A tyrosine, grouped with isoleucine, valine and leucine side chains on a β-sheet, marks this site on the Streptococcus protein Cupin. The binder is a 79-residue miniprotein. All structures and effects here come from prediction and may not reflect real binding.

Target sequence: MVQSIDIRQLSDAIFVEKDNGTKVHYFLYPEFEIHQNVLPANTVQDWHKHQAIEEIIVPTKGSVTIQVLEEDVIKDYTVHCGDVLRVKKSIHRIIGDKQEDVAFTVFRFVSTGKDQSEIIKNDKVDCEEWVQKVSTKPKG

Starting binder: MKRRFIFRIEMLDNGGRDIVEATIDDDLTARQFRRAARRQGPLLFEFVRREYGRREARRALREYRRQVRRALRRVRRRQ

Co-folded model of the target and the binder:
Amino acid sequence: MVQSIDIRQLSDAIFVEKDNGTKVHYFLYPEFEIHQNVLPANTVQDWHKHQAIEEIIVPTKGSVTIQVLEEDVIKDYTVHCGDVLRVKKSIHRIIGDKQEDVAFTVFRFVSTGKDQSEIIKNDKVDCEEWVQKVSTKPKG
Amino acid sequence: MKRRFIFRIEMLDNGGRDIVEATIDDDLTARQFRRAARRQGPLLFEFVRREYGRREARRALREYRRQVRRALRRVRRRQ
């Protein structure tokens, strides 16, 4: 039978070791992507921007620096482990730590550009009574 | 413990030395291994095509298939 959920292990990802030492595990879904990144010490990514996608970055080990070109000036921002970075339309690059590997998770998707908060807020359906009614779990 | 088939290829057309890797567990029966490879090949092709271009994708798929055939012979000898 087909499982109702989808679990992908790290070994299921396409792995890329980039020329600059960055290691990326790509989890590719039609609707969005998850990339698990490890940047070795002293890694500097290339400057880039995104035209159509949203990109969210969450450091999972250590802190990263994002450099952003703002009004022709390079500005540095520190993103700590557990922080959430939205790169928006910025021209940016990620800089790793000078001494240690850092890791971060990247979420990439195409946004509708519309406020979806009503849908998000109201989407949850309570199933406590339903599960109690239909399940074969012993009382406990 | 668990044996793995590891496909590994260096990208040539982007001017760098990116290495792309894809893995299949090698403990499978020959039928299971072939099925896994048939699923993985198209995914690898599409990934390489979008990231490195069609020329690299065609090259990667040809080499992938060659290595899969070699690995499949090894899997069959174990059975």

At the start, the binder's second strand pairs with the target's, I19 to target E17 and E21 to target F15. On the binder's first helix, F47 rests against target I14, V16, Y26 and L28, and R50 forms a salt bridge with target E33. Swaps always refer to the binder.

## Candidate 1

The swaps are R to K at loop position 17 and, in the second strand, I to P at 19 and T to I at 23. The predicted binding outlook is strongly negative, with no reliable placement on the target. Proline lacks an amide hydrogen, so it plausibly disrupts the backbone pairing with target E17.

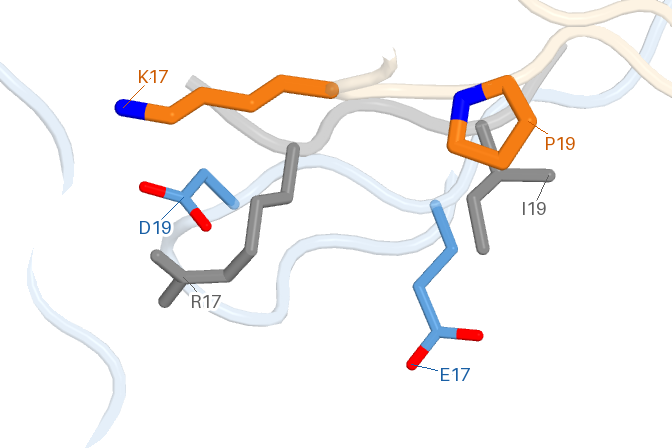
Positions 19 (I to P) and 17 (R to K) near target E17 and D19, with old side chains gray, new ones orange and target residues blue. In every panel, a dashed line is a polar contact in that particular model; only those that persist from model to model count as bonds in the text.

## Candidate 2

R to K at position 17, E to D at 21 and R to V at 50 appear highly detrimental to modelled binding. No dependable complex emerges. Valine cannot keep the salt bridge to target E33, and aspartate offers target F15 a shorter side chain, but neither effect is isolated.

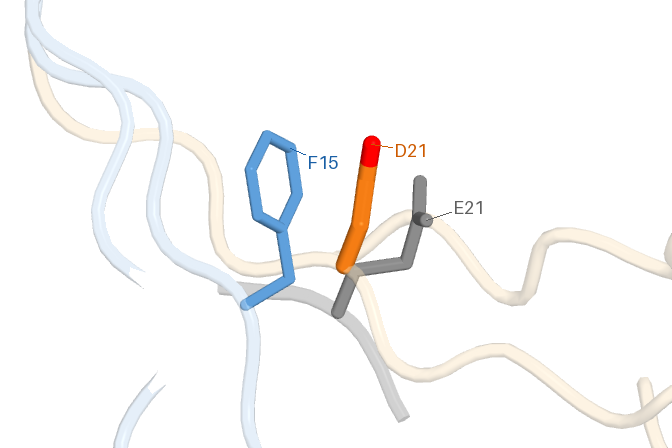
E to D at position 21, beside target F15.

## Candidate 3

R to K at position 17, D to F at loop position 18 and L to M at helix position 43 are predicted to reduce affinity sharply. The binder's placement becomes uncertain. Its D18 lay against target K18 and hydrogen-bonded to the target D19 backbone, a polar setting that may suit phenylalanine poorly.

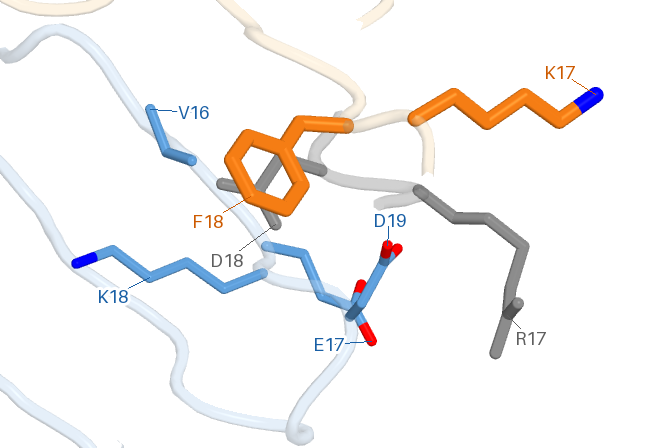
D to F at position 18 and R to K at 17, with target V16 through D19.

## Candidate 4

The helix takes F to V at position 47 and E to Y at 51. Versus the starting design, this is probably the stronger binder in the prediction, and it becomes the current lead.

V47 gives up target V16 but keeps I14, Y26 and L28. Where E51 had no lasting contact, Y51 lies against target Y26 and hydrogen-bonds to E33, H35 and R108. A ring tipped with a hydroxyl suits this border between nonpolar and polar surface. Binder R4, on the first strand, also gains contacts with target S11 and a salt bridge to D12.

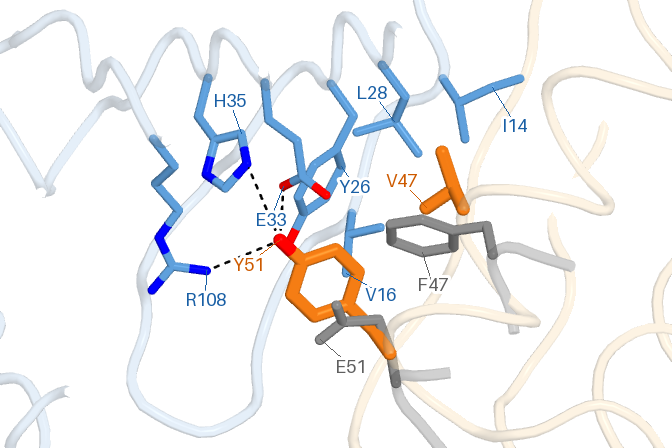
F to V at position 47 and E to Y at 51, with target I14, Y26, L28, E33, H35 and R108.

## Candidate 5

For L to A at position 43 and V to F at 47, the computed binding outlook is negative. F47 regains target V16, but A43 scarcely reaches target I14, which leucine covered, and binder R4 loses its contacts. The cost could come from the smaller residue, the returning ring or both.

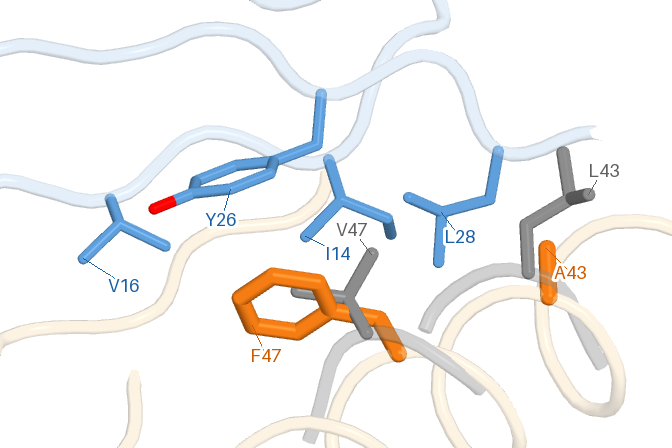
V to F at position 47 and L to A at 43, with target I14, V16, Y26 and L28.

## Candidate 6

D to G at position 18, E to D at 21 and Q to K at helix position 40 appear very harmful to predicted binding. D21 holds on to target F15, and K40 gains the target D12 backbone. However, glycine gives up the loop's contacts with target K18 and D19, and binder R4 and R17 lose salt bridges. Those losses probably outweigh the gains.

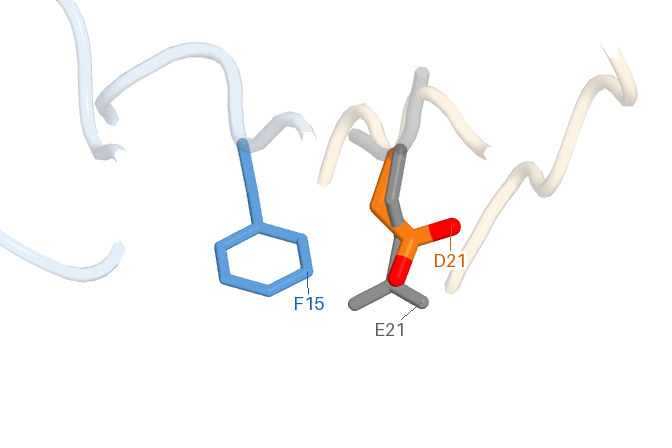
E to D at position 21, next to target F15.

## Candidate 7

G to R at position 16 and D to A at 26, both in loops, join L to E at 43. Compared with the current lead, they are predicted to enhance affinity, and all three carry forward.

Glycine made no steady contact, whereas R16 lies against target D19 and forms a salt bridge with target D46, though binder R17 lets go of D19. E43 still covers target I14, presumably with its methylene groups, and position 26 stays off the interface. The new charge pair may explain the gain.

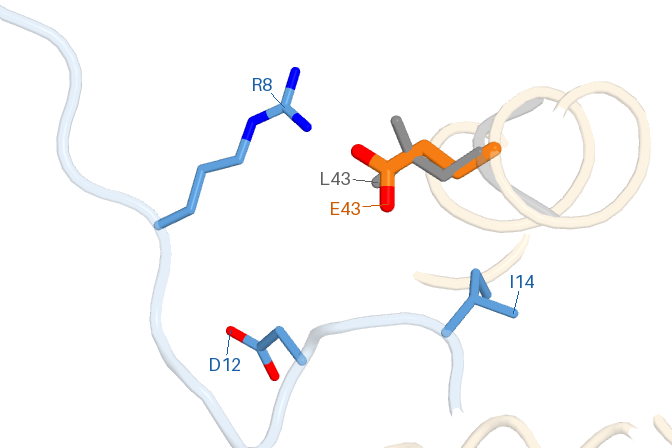
L to E at position 43, with target R8, D12 and I14.

## Candidate 8

With M to L at loop position 11 and R to K at 17, the variant is expected to bind about as well as the current lead, which stays. Neither residue at 11 engages the target, and both at 17 only graze it. This suggests that K17 was not the main problem in earlier candidates.

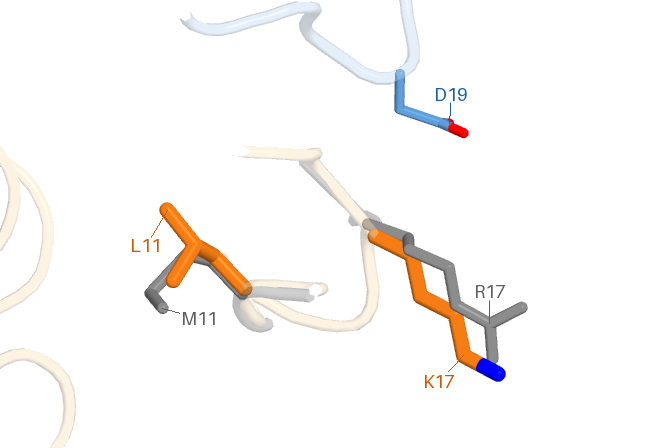
R to K at position 17 and M to L at 11, with target D19.

## Candidate 9

V to A at strand position 20 and E to N at 43 have a neutral predicted binding outlook and are not kept. Alanine nearly loses target V16, but binder M11 moves against it, perhaps compensating. N43 maintains contact with target I14, so this position seems to tolerate a neutral polar side chain.

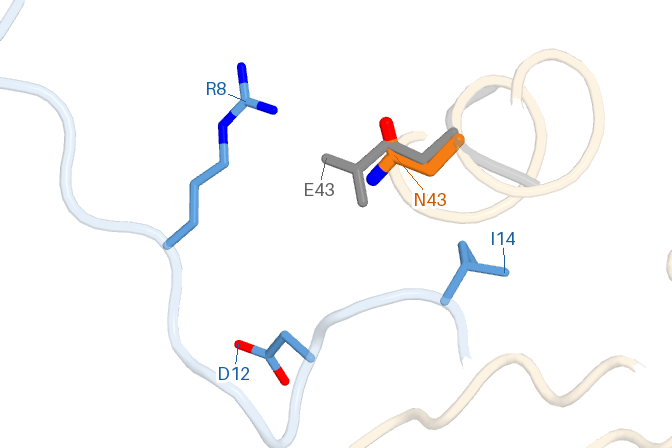
E to N at position 43, with target R8, D12 and I14.

## Candidate 10

V to F at position 20, L to I at helix position 44 and R to Y at 50 appear severely detrimental to computed binding. The model finds no convincing arrangement. V20 and L44 sat against target V16 and I14, where new shapes may fit badly, and tyrosine lacks the charge that paired R50 with target E33.

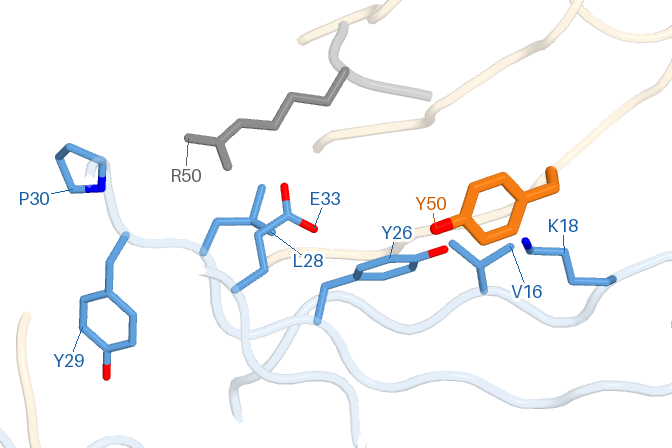
R to Y at position 50, overlaid on the earlier pose near target L28 and E33.

## Candidate 11

E to A at position 21, Q to H at 40 and R to Y at 50 are predicted to weaken affinity greatly. Again there is no trustworthy placement. Alanine offers target F15 little surface. Each replacement of binder R50 so far accompanies a large drop, hinting that its salt bridge matters, although it never changes alone.

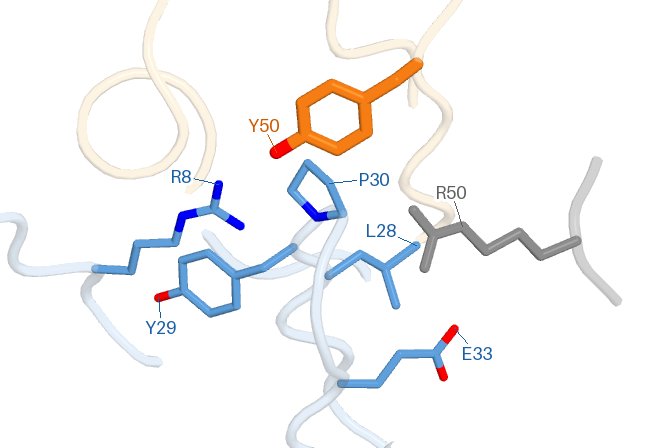
R to Y at position 50, superimposed on the earlier pose with target L28, Y29, P30 and E33.

## Candidate 12

This candidate has V to I at position 20, Q to L at 40 and Y to I at 51. Versus the current lead, it is modelled as probably the weaker binder. I20 keeps target V16 and L40 gains I14. I51 still touches target Y26 but loses the hydrogen bonds to E33, H35 and R108, suggesting that nonpolar bulk is not enough here. Binder R4 and R16 also lose contacts.

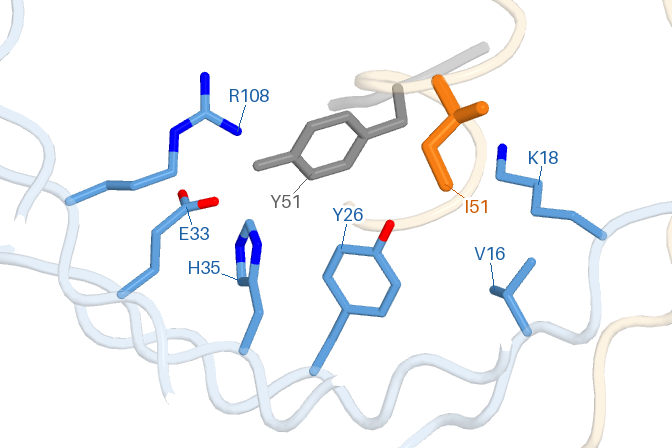
Y to I at position 51, with target Y26, E33, H35 and R108.

## Candidate 13

For R to Y at position 17, V to L at 20 and E to Q at 43, the expected binding outlook is very poor. The complex cannot be modelled with confidence. Since asparagine was tolerated at 43, lost charge seems an unlikely cause, and the earlier contacts do not identify another.

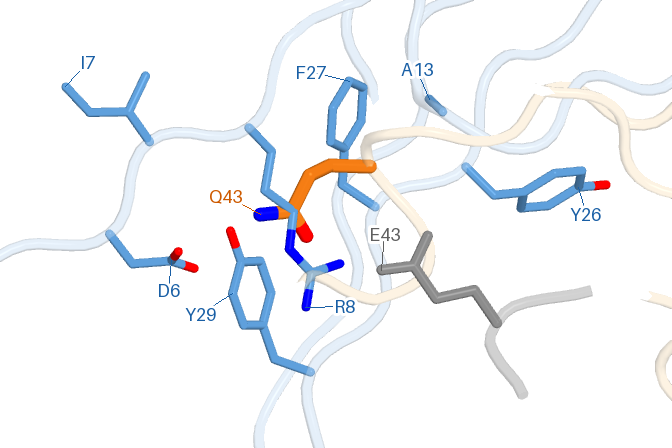
E to Q at position 43, laid onto the earlier pose near target R8, A13 and Y29.

## Candidate 14

R to G at position 4, E to L at 21 and E to A at helix position 46 appear strongly unfavorable for predicted binding. L21 retains target F15, but G4 abandons target S11 and D12. A46 only brushes target L28, which glutamate covered, and binder V47 and R50 lose it too. Trimming two long side chains seems to loosen separate parts of the interface.

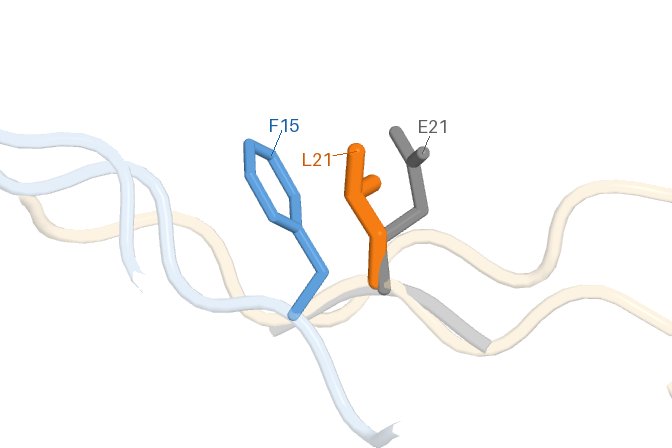
E to L at position 21, beside target F15.

## Candidate 15

R to K at position 17, E to Y at 21 and P to R at helix position 42 are predicted to raise affinity over the current lead, and this candidate replaces it.

Y21 keeps the backbone pairing and side-chain contact with target F15, then adds packing and a hydrogen bond to target E17. It also removes a negative charge near that glutamate. K17 remains marginal and R42 makes no steady contact, so tyrosine is the likeliest contributor, though replacing proline may steady the helix. Binder Q40 also gains a hydrogen bond to the target D12 backbone.

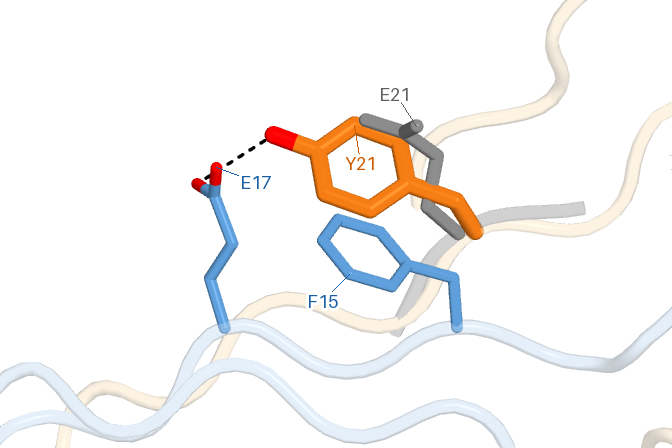
E to Y at position 21, with target F15 and E17.

## Candidate 16

With V to I at position 20, A to L at strand position 22 and E to Q at 46, the variant is predicted to be a much weaker binder. I20 keeps target V16 and L22 gains I14, but Q46 slips from target L28. Binder Y21 loses its hydrogen bond to target E17, and R4 leaves target S11. Extra bulk may displace the strand.

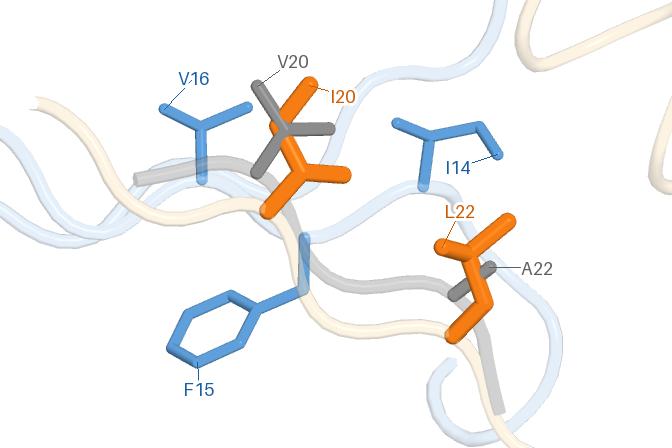
V to I at position 20 and A to L at 22, with target I14, F15 and V16.

## Candidate 17

D to L at position 18 and E to D at 46 give a strongly negative computed binding outlook. Leucine trades target K18 and the D19 backbone for V16. Aspartate at 46 keeps the charge but hardly reaches target L28, so reach may matter there as well as charge.

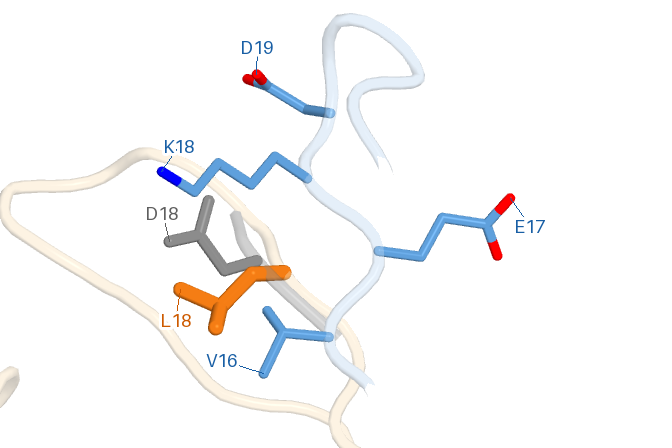
D to L at position 18, with target V16 through D19.

## Candidate 18

R to Y at position 4 and I to L at 19 appear deeply detrimental to modelled binding, leaving no credible pose. Tyrosine cannot form the salt bridge with target D12. Leucine can still pair with target E17 through its backbone, but favors strands less than isoleucine does.

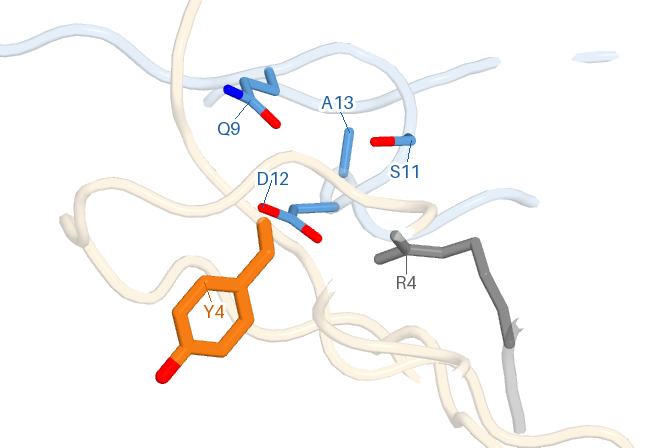
R to Y at position 4, overlaid on the earlier pose with target Q9, S11, D12 and A13.

## What the predictions favor

The best design overall is candidate 15, which combines its swaps with those of candidates 4 and 7. Its interface is confidently modelled, and it is predicted to bind far better than the start.

Final binder: MKRRFIFRIEMLDNGRKDIVYATIDADLTARQFRRAARRQGRELFEVVRRYYGRREARRALREYRRQVRRALRRVRRRQ

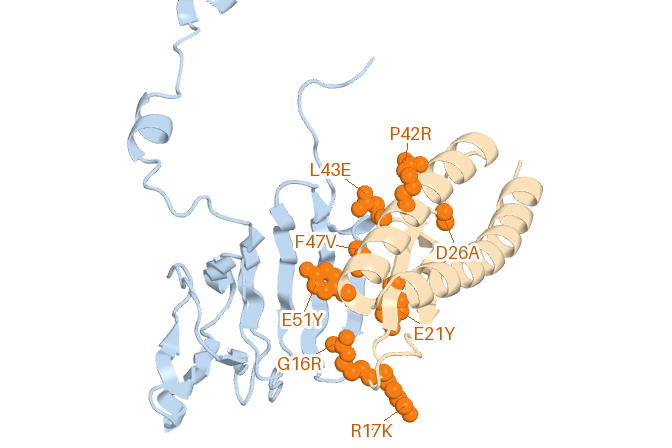
The final complex, with the target pale blue, the binder pale orange and changed side chains as orange spheres.

The predictions favor a binder strand paired with target F15 and E17 through positions 21 and 19, beside a helix covering target I14, Y26 and L28. Modest nonpolar side chains suffice at binder positions 20 and 47. Tyrosines suit 21 and 51, where they can both pack and hydrogen-bond.

Around that core, the favored binder residues are R4 for target S11 and D12, D18 for K18 and the D19 backbone, E46 for L28, and R50 for E33. Binder E43 covers target I14 and, in the final model, forms a salt bridge with R8, although asparagine is tolerated. Binder R16 comes from an improved candidate, but its contacts are not among the final design's main ones.

Because swaps come in groups, the cautions are inferences. The predictions argue against proline in the pairing strand, extra bulk at 20 and 22, a purely nonpolar residue at 51, and replacing R4, D18, E46 or R50.